Side-chain replacements in a nanobody against a bacterial PTS EIIA type-4 domain-containing protein

The target was a bacterial PTS EIIA type-4 domain-containing protein.

Target sequence: MVGVIVVTHCRLGEELIAAAKLVVGEELKQFQSVSIDPREGSEEIRNKIIAAIRRVEGRGGILILTDMYGGTPSNISLSFLEEKRIEVITGVNLPMLLKLATYQDNMDLESLAAFITDYGQRNINLASEVLKKRVEKK

Starting nanobody, numbered sequentially rather than by an antibody scheme: DVQLQASGGGSVQAGGSLRLSCVASQNILDFVAMGWYRQVPGSQRERVALIFEDGTSYAGSVEGRFTISRDNAKNSIYLQMNNLKPEDSAVYYCRAQDGRSYWGQGTQVTVSS

Co-folded model of the target and the binder:
């Protein structure tokens, strides 16, 4: 099973996981959140991520979802490649977590990361454009 | 005992097109992911394209040129390869996943300058 860690500023990751549990209607296996305080040093953040990795076990590897591209979460995540297989996706959204709840034991880490990246991107829509396409398709 | 049979490889000049096919021995709706991988001699096997129930993913080197598709009635996936380049030359393998991983036999693609 691929372990899932949501690393965000503030409690965003914690609240995204809570929302995903509500929608799925059950507990999410091997999900952890890491909240980053801007006053924390990189070593403190690294230690929090290490603790989350240990809690999820992640025998199929670790998928880290971050709130934004770049910065300390991405750099720290790369440092773990030597210890465990890790993939990192930025720009986490709720659709990603919902699909992870279904597929985290059905794909290897690389395939799951590719799937979730594509799914998350496809679930960002400009509503006016979606409605326009439905009318034109008729 | 899932069997995957890949075909459609061959030789083509740069800028040309090929279509690969992979036929599964069972209903492809039983798989959560299917896709194409390629390998050149002396290198690791690399992901080319994946198809899911509701999405696709492409390696950056092939995006815009290759299209993965499926035909559920024929238990098949396809890889349409357009604007082929010499660096696309490889043995192409199809793969299916249902929690386990199944690999097809390779089909050779050769692109000449």
């Amino acid at each position: 099973m691929v372990g899932v860690i949501v690393v965000t500023h503030c409690r965003l990751g914690e609240e995204l996981i809570a929302a995903a549990k509500l929608v799925v209607g059950e507990e999410l296996k091997q999900f952890q959140s890491v909240s980053i305080d801007p006053r924390e040093g990189s070593e403190e953040i690294r230690n929090k991520i290490i603790a989350a990795i240990r809690r999820v076990e992640g025998r199929g590897g670790i998928l880290i979802l971050t709130d934004m591209y770049g910065g300390t979460p991405s750099n720290i995540s790369l440092s773990f490649l030597e210890e465990k297989r890790i993939e990192v996706i930025t720009g986490v959204n709720l659709p990603m977590l919902l699909k992870l709840a279904t597929y985290q034991d059905n794909m290897d880490l690389e395939s799951l990361a590719a799937f979730i990246t594509d799914y998350g991107q496809r679930n960002i829509n400009l509503a006016s454009e979606v409605l326009k396409k439905r009318v034109e398709k008729k | 005992d899932v069997q995957l049979q890949a075909s459609g490889g061959g030789s083509v000049q740069a800028g040309g097109s090929l279509r690969l096919s992979c036929v599964a021995s069972q209903n492809i709706l039983d798989f959560v992911a299917m896709g194409w991988y390629r390998q050149v001699p002396g290198s690791q096997r690399e992901r080319v394209a994946l198809i899911f129930e509701d999405g696709t993913s492409y390696a950056g080197s092939v995006e815009g040129r290759f299209t993965i598709s499926r035909d559920n009635a024929k238990n098949s996936i396809y890889l349409q390869m357009n604007n082929l380049k010499p660096e696309d030359s490889a043995v192409y393998y199809c793969r299916a996943q249902d929690g386990r991983s199944y690999w097809g036999q390779g089909t050779q693609v050769t692109v000449s300058s």

All structures and binding outcomes here were predicted by computation, and none was measured.

Design 1. For the Gly55Asp variant, the predicted binding affinity declined sharply. In the starting nanobody, which served as the first baseline, Gly55 of the CDR2 loop lay at the edge of the interface, just brushing target Asp118 and Arg122. With aspartate there, the binder could not be placed reliably on the target. The new carboxylate may have been repelled by Asp118, or the loop may have needed the backbone freedom of glycine. Gly55 was retained.

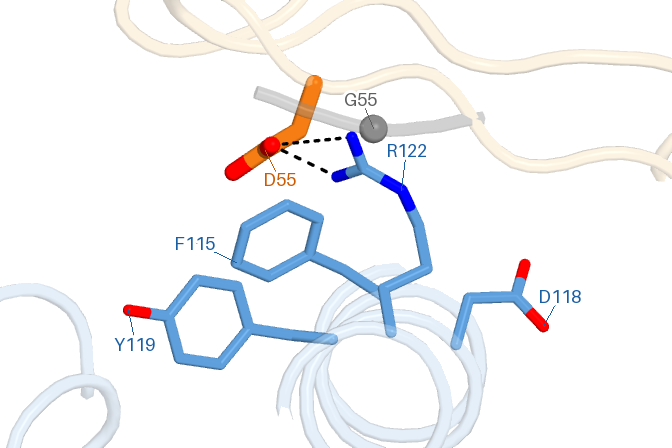
Gly55Asp near target Phe115, Asp118, Tyr119 and Arg122, with the old side chain in gray, the new one in orange and target residues in blue. Each close-up shows one of several predicted models, with close polar atoms joined by dashes; the text goes by what most predictions agree on, which may be fewer bonds.

Design 2. The verdict on Glu53Tyr was a predicted loss of affinity. Glu53, also in CDR2, made only glancing contact with target Tyr103. Two neighboring tyrosines can stack their rings, but this variant gave no dependable model of the complex, so the contacts did not reveal why it fared worse. The baseline was unchanged.

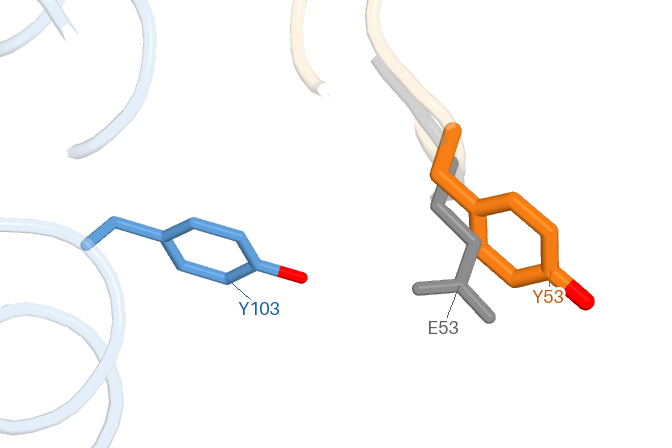
Glu53Tyr beside target Tyr103.

Design 3. Taken on its own, Phe52Tyr appeared to disfavor predicted binding strongly. Phe52 of CDR2 rested against a nonpolar patch formed by target Met107, Ala114 and Phe115, whereas the variant had no well-defined binding position. Tyrosine adds only a hydroxyl, but burying that group without a hydrogen-bond partner is costly, which could explain the loss. Phenylalanine stayed.

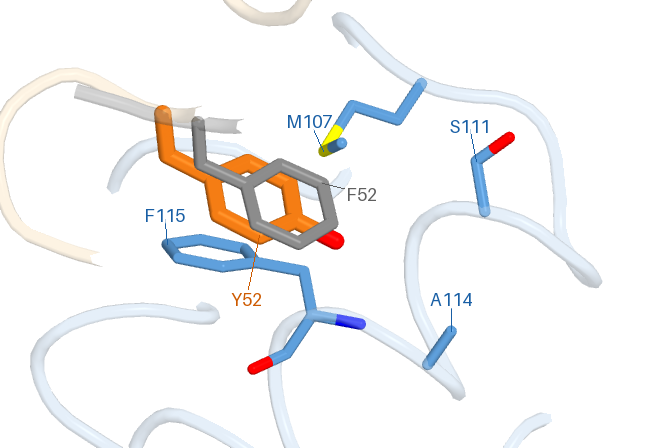
Phe52Tyr with target Met107, Ser111, Ala114 and Phe115.

Design 4. Computationally, the binder carrying Thr56Trp bound favorably compared with the baseline. Thr56 in CDR2 had formed a backbone hydrogen bond to target Asp118, while the tryptophan only grazed that residue in this model. These contacts did not account for the gain, although a broad indole ring can cover more of a helix surface than threonine can. Thr56Trp was carried into the baseline.

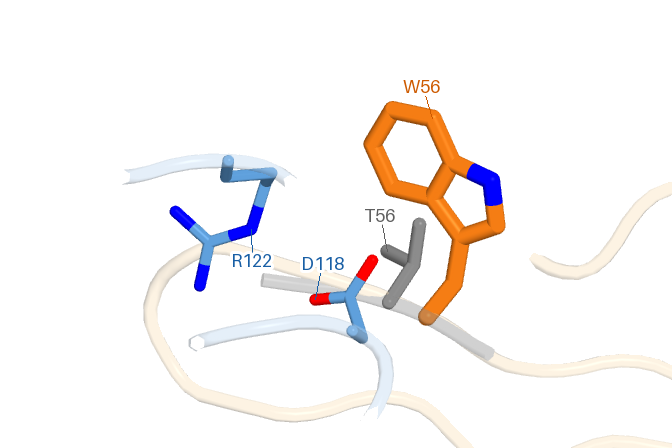
Thr56Trp alongside target Asp118 and Arg122.

Design 5. With Ala33Val, the computed affinity improved. This CDR1 position lay against target Met107 both before and after the replacement, while binder Phe52 lost its own contact with that methionine. The two extra methyl groups of valine probably filled the space beside the flexible, nonpolar Met107 side chain more fully. The baseline now carried Ala33Val + Thr56Trp.

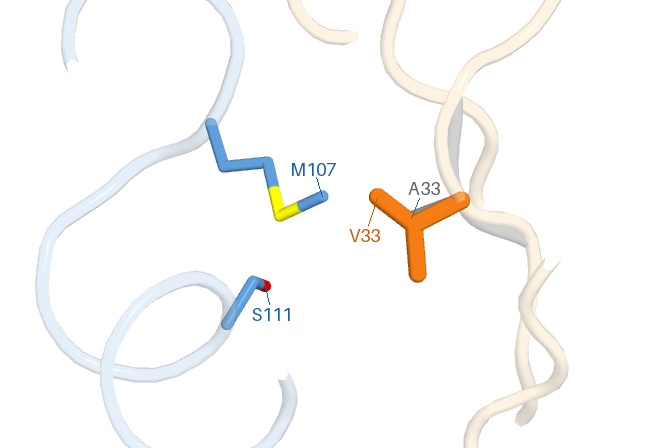
Ala33Val next to target Met107 and Ser111.

Design 6. Leu50Met was predicted to give an impaired binder. Leu50 of CDR2 sat against target Ser111. Methionine kept that contact and also reached target Ala114, and the backbone of binder Trp56 gained a hydrogen bond to target Asp118. Added contacts therefore did not make a better design. One possible reason is that branched leucine already fitted well, while the more flexible methionine cost more to hold in place. Leucine was kept.

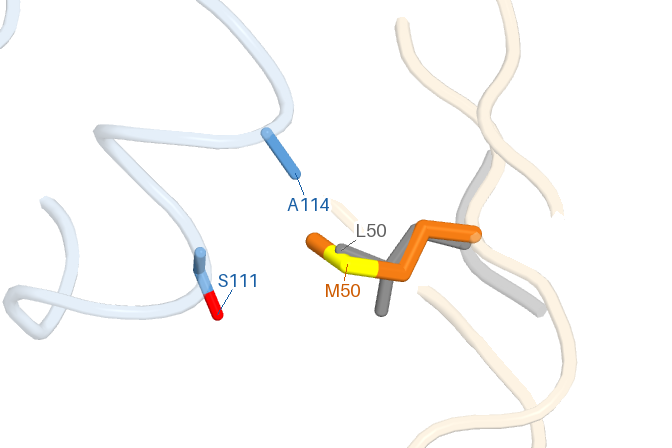
Leu50Met with target Ser111 and Ala114.

Design 7. By itself, Ser57Glu appeared to weaken modelled binding greatly. Ser57 in CDR2 had lightly touched target Ala114, and no trustworthy arrangement of the two proteins emerged with glutamate. Target Asp118 lies one helical turn from Ala114, so a longer, acidic side chain may have met both crowding and charge repulsion. The replacement was discarded.

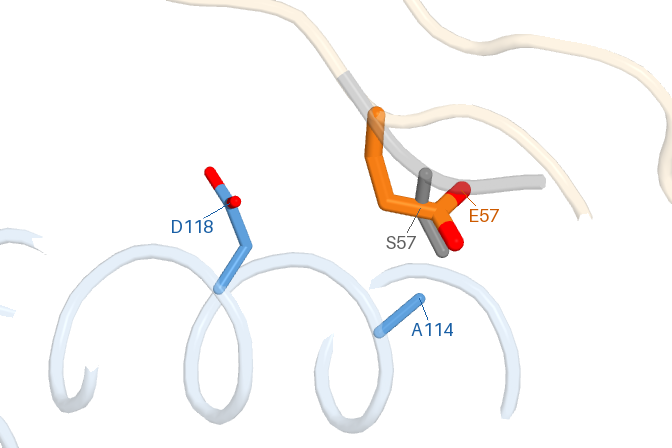
Ser57Glu near target Ala114 and Asp118.

Design 8. In the calculations, the binder carrying Gln97Asn bound far less favorably than the baseline. Gln97 of CDR3 formed hydrogen bonds to the backbone of target Asp108 and to target Ser111, where a loop leads into a helix. The variant could not be positioned with confidence. Asparagine offers the same amide on a chain one methylene shorter, which suggested that reach mattered as much as the chemical group. Glutamine remained.

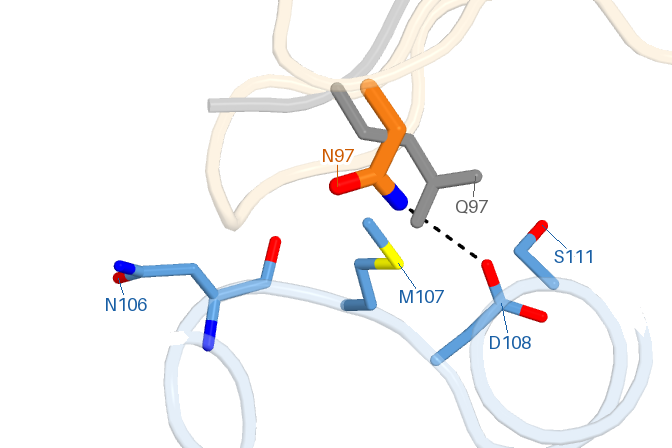
Gln97Asn with target Asn106, Met107, Asp108 and Ser111.

Design 9. For Gly99Ala, the expected affinity fell steeply. Gly99 in CDR3 made a backbone-to-backbone hydrogen bond with target Asn106, and the alanine variant yielded no convincing complex. Such a bond brings two main chains close together, so even a methyl group may have interfered, or the loop may have required a conformation that is easy only for glycine. The baseline stood.

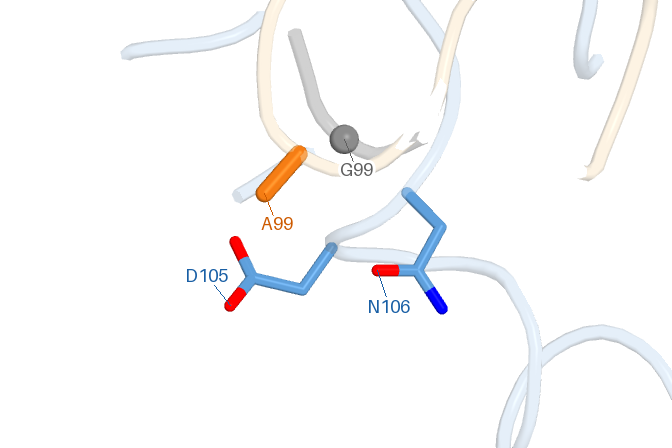
Gly99Ala beside target Asp105 and Asn106.

Design 10. Gly55Asp, this time added to Ala33Val + Thr56Trp, was predicted to give a severely impaired binder. Gly55 still only skimmed target Asp118 and Arg122, and aspartate again left the binding mode unresolved. Seeing the same result on two backgrounds suggested a local problem of charge or loop shape that gains elsewhere could not offset. It was not adopted.

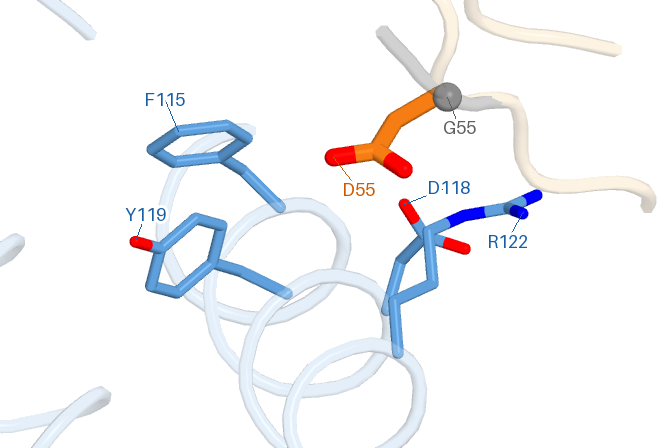
Gly55Asp laid onto the earlier design's pose, with target Phe115, Asp118, Tyr119 and Arg122.

Design 11. As a single replacement in the updated baseline, Phe52Tyr appeared to disfavor predicted binding. Phe52 now lay against target Ala114, Phe115 and Asp118, of which tyrosine kept only Phe115. Elsewhere, binder Arg47 gained contact with target Ala114, binder Asp54 a salt bridge with target Lys99, and binder Arg95 a hydrogen bond to target Ser111. These apparently did not compensate for the poorer seating of the ring, consistent with a patch that has little use for a hydroxyl. Phe52 was again retained.

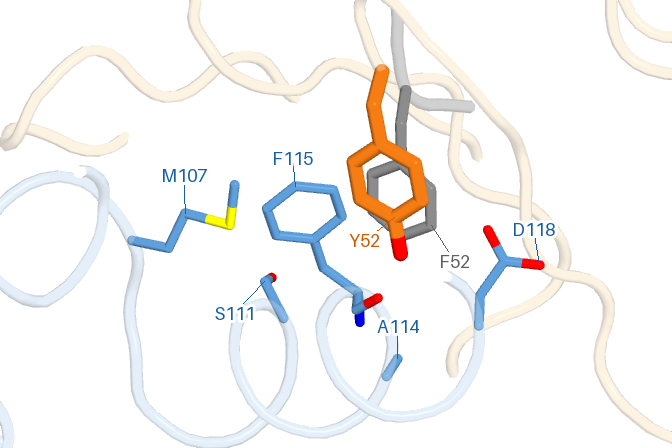
Phe52Tyr among target Met107, Ser111, Ala114, Phe115 and Asp118.

Design 12. The binder carrying Phe52His was computed to bind much less favorably than the baseline. Where phenylalanine had covered target Ala114, Phe115 and Asp118, histidine gave no reliable interface to inspect. Its ring is aromatic but smaller and more polar. Together with the tyrosine results, this implied that the site preferred a fully nonpolar ring, and the baseline kept one.

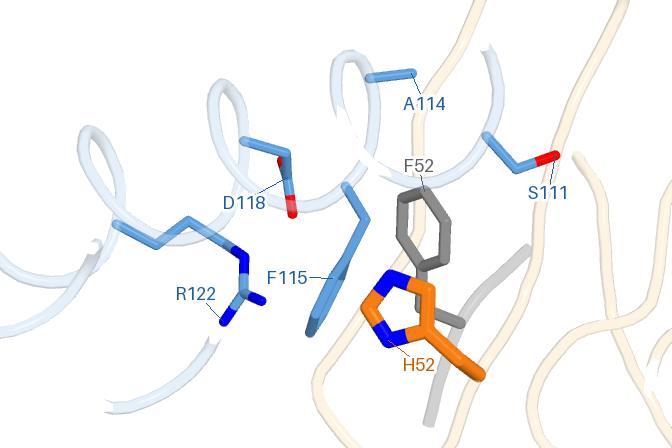
Phe52His with target Ser111, Ala114, Phe115, Asp118 and Arg122.

Design 13. For the Gly99Asn variant, the modelled affinity dropped by a large margin. The complex became too uncertain to show whether the main-chain bond to target Asn106 survived. Asparagine tolerates glycine-like backbone angles better than most residues, yet like alanine it did poorly, so a lack of room for a side chain was a plausible explanation for both. Gly99 stayed.

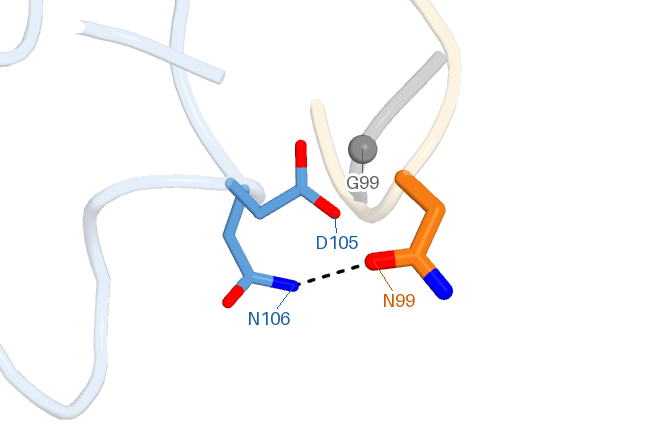
Gly99Asn near target Asp105 and Asn106.

Design 14. The verdict on Val32Pro was a predicted improvement in binding. Val32 of CDR1 had contacted target Tyr103, Asn106 and Met107, and proline kept Tyr103 and Asn106 while giving up Met107. The contacts alone did not explain the benefit. Proline restricts the backbone and often sits well against aromatic rings, so it may have steadied CDR1 beside Tyr103. Val32Pro joined the baseline.

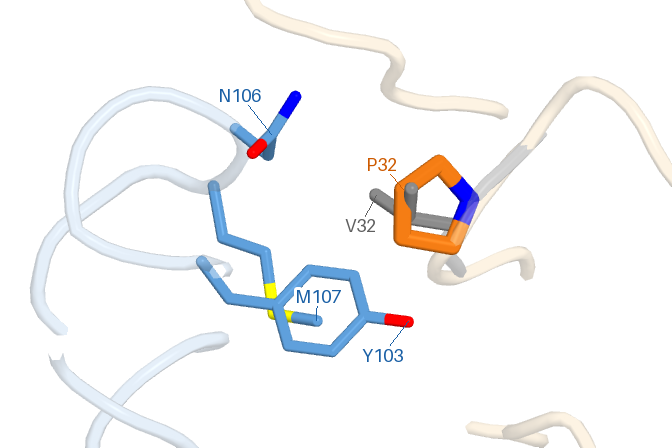
Val32Pro with target Tyr103, Asn106 and Met107.

Design 15. Considered alone, Leu50Arg appeared highly unfavorable for predicted binding. Leucine had rested on target Ser111, and with arginine no credible binding geometry was found. Although the acidic target residues Asp108 and Glu110 were nearby, a long, charged side chain was probably hard to accommodate in a space suited to leucine. The baseline did not change.

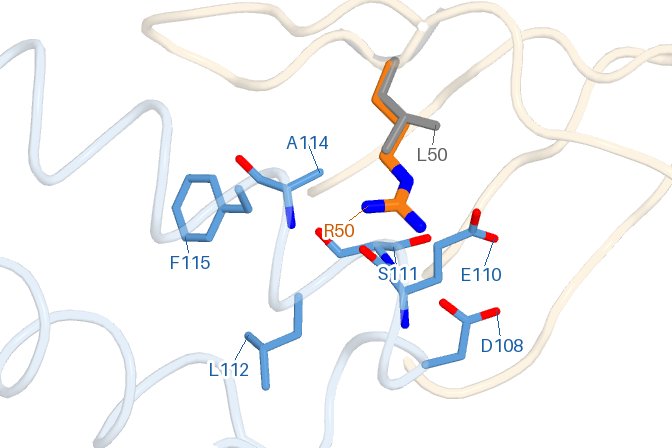
Leu50Arg laid onto the earlier design's pose, with target Asp108, Glu110, Ser111, Leu112, Ala114 and Phe115.

Design 16. Computationally, the binder carrying Leu50Ala bound far worse than the baseline. Alanine lost the contact with target Ser111 and made no consistent one in its place, and binder Phe52 came away from target Asp118. Leucine thus seemed both to fill space and to support the neighboring ring. It was kept, having outperformed a more flexible, a charged and a smaller alternative.

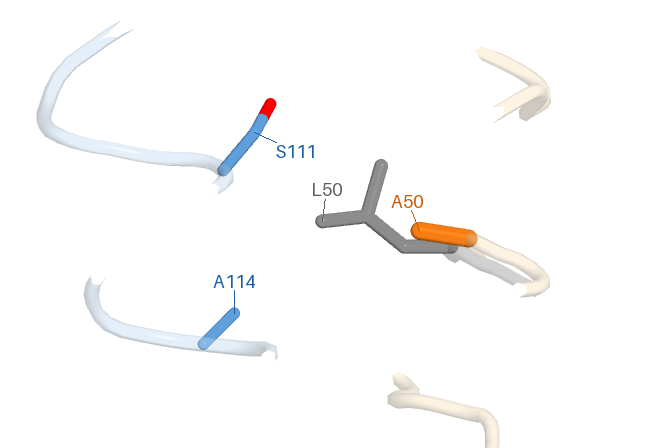
Leu50Ala beside target Ser111 and Ala114.

Design 17. With Asp98Gly, the predicted affinity declined greatly. This CDR3 position had only marginal contact with target Asn106 in either form. Binder Pro32 even gained contact with target Met107, and binder Asp54 a backbone hydrogen bond to target Arg122, so the contacts left the loss unexplained. A second glycine next to Gly99 may have loosened the loop that presents the CDR3 hydrogen bonds. Asp98 was retained.

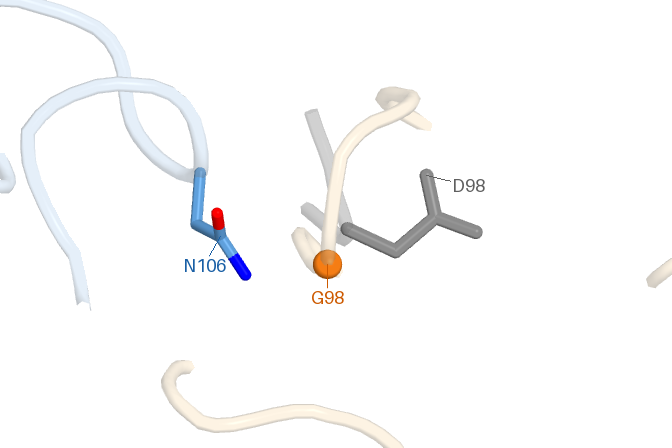
Asp98Gly next to target Asn106.

The best design overall was Design 14, carrying Val32Pro + Ala33Val + Thr56Trp. It was predicted to bind far better than the starting nanobody, although its interface was modelled with only moderate confidence.

Final sequence: DVQLQASGGGSVQAGGSLRLSCVASQNILDFPVMGWYRQVPGSQRERVALIFEDGWSYAGSVEGRFTISRDNAKNSIYLQMNNLKPEDSAVYYCRAQDGRSYWGQGTQVTVSS

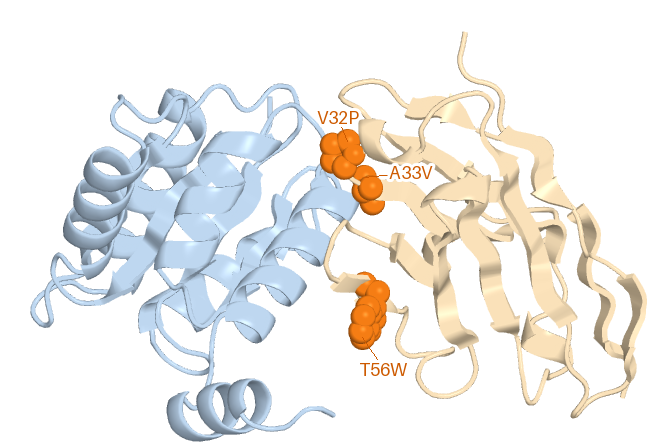
The whole final complex, with the target in pale blue, the binder in pale orange and the side chains of Val32Pro + Ala33Val + Thr56Trp as orange spheres.

Against this target, the predictions favored closely fitted nonpolar side chains in CDR1 and CDR2: proline at binder position 32 against target Tyr103 and Asn106, valine at 33 against Met107, leucine at 50 against Ser111, and phenylalanine at 52 across Ala114, Phe115 and Asp118. They also favored tryptophan at 56, which in the final model lay against target Arg122 while its backbone bonded to target Asp118.

The polar part of the interface was carried largely by CDR3. The predictions favored the full reach of Gln97 toward target Asp108 and Ser111, glycine at 99 against the backbone of target Asn106, and Asp98 between them. Binder Arg95 formed a salt bridge with target Asp108. In the framework, Arg47 formed another with target Glu110, while Tyr37 and Gln44 hydrogen-bonded to target Ser111 and Lys84, respectively. These arginine and framework positions were never varied, so their importance remained untested.

The predictions argued against more polar rings at binder position 52, acidic residues at 55 and 57 near target Asp118, tyrosine at 53, and methionine, arginine or alanine at 50. They also disfavored a shorter amide at 97, glycine at 98 and even a small side chain at 99. Fit and loop shape appeared to matter more to predicted binding than simply adding contacts.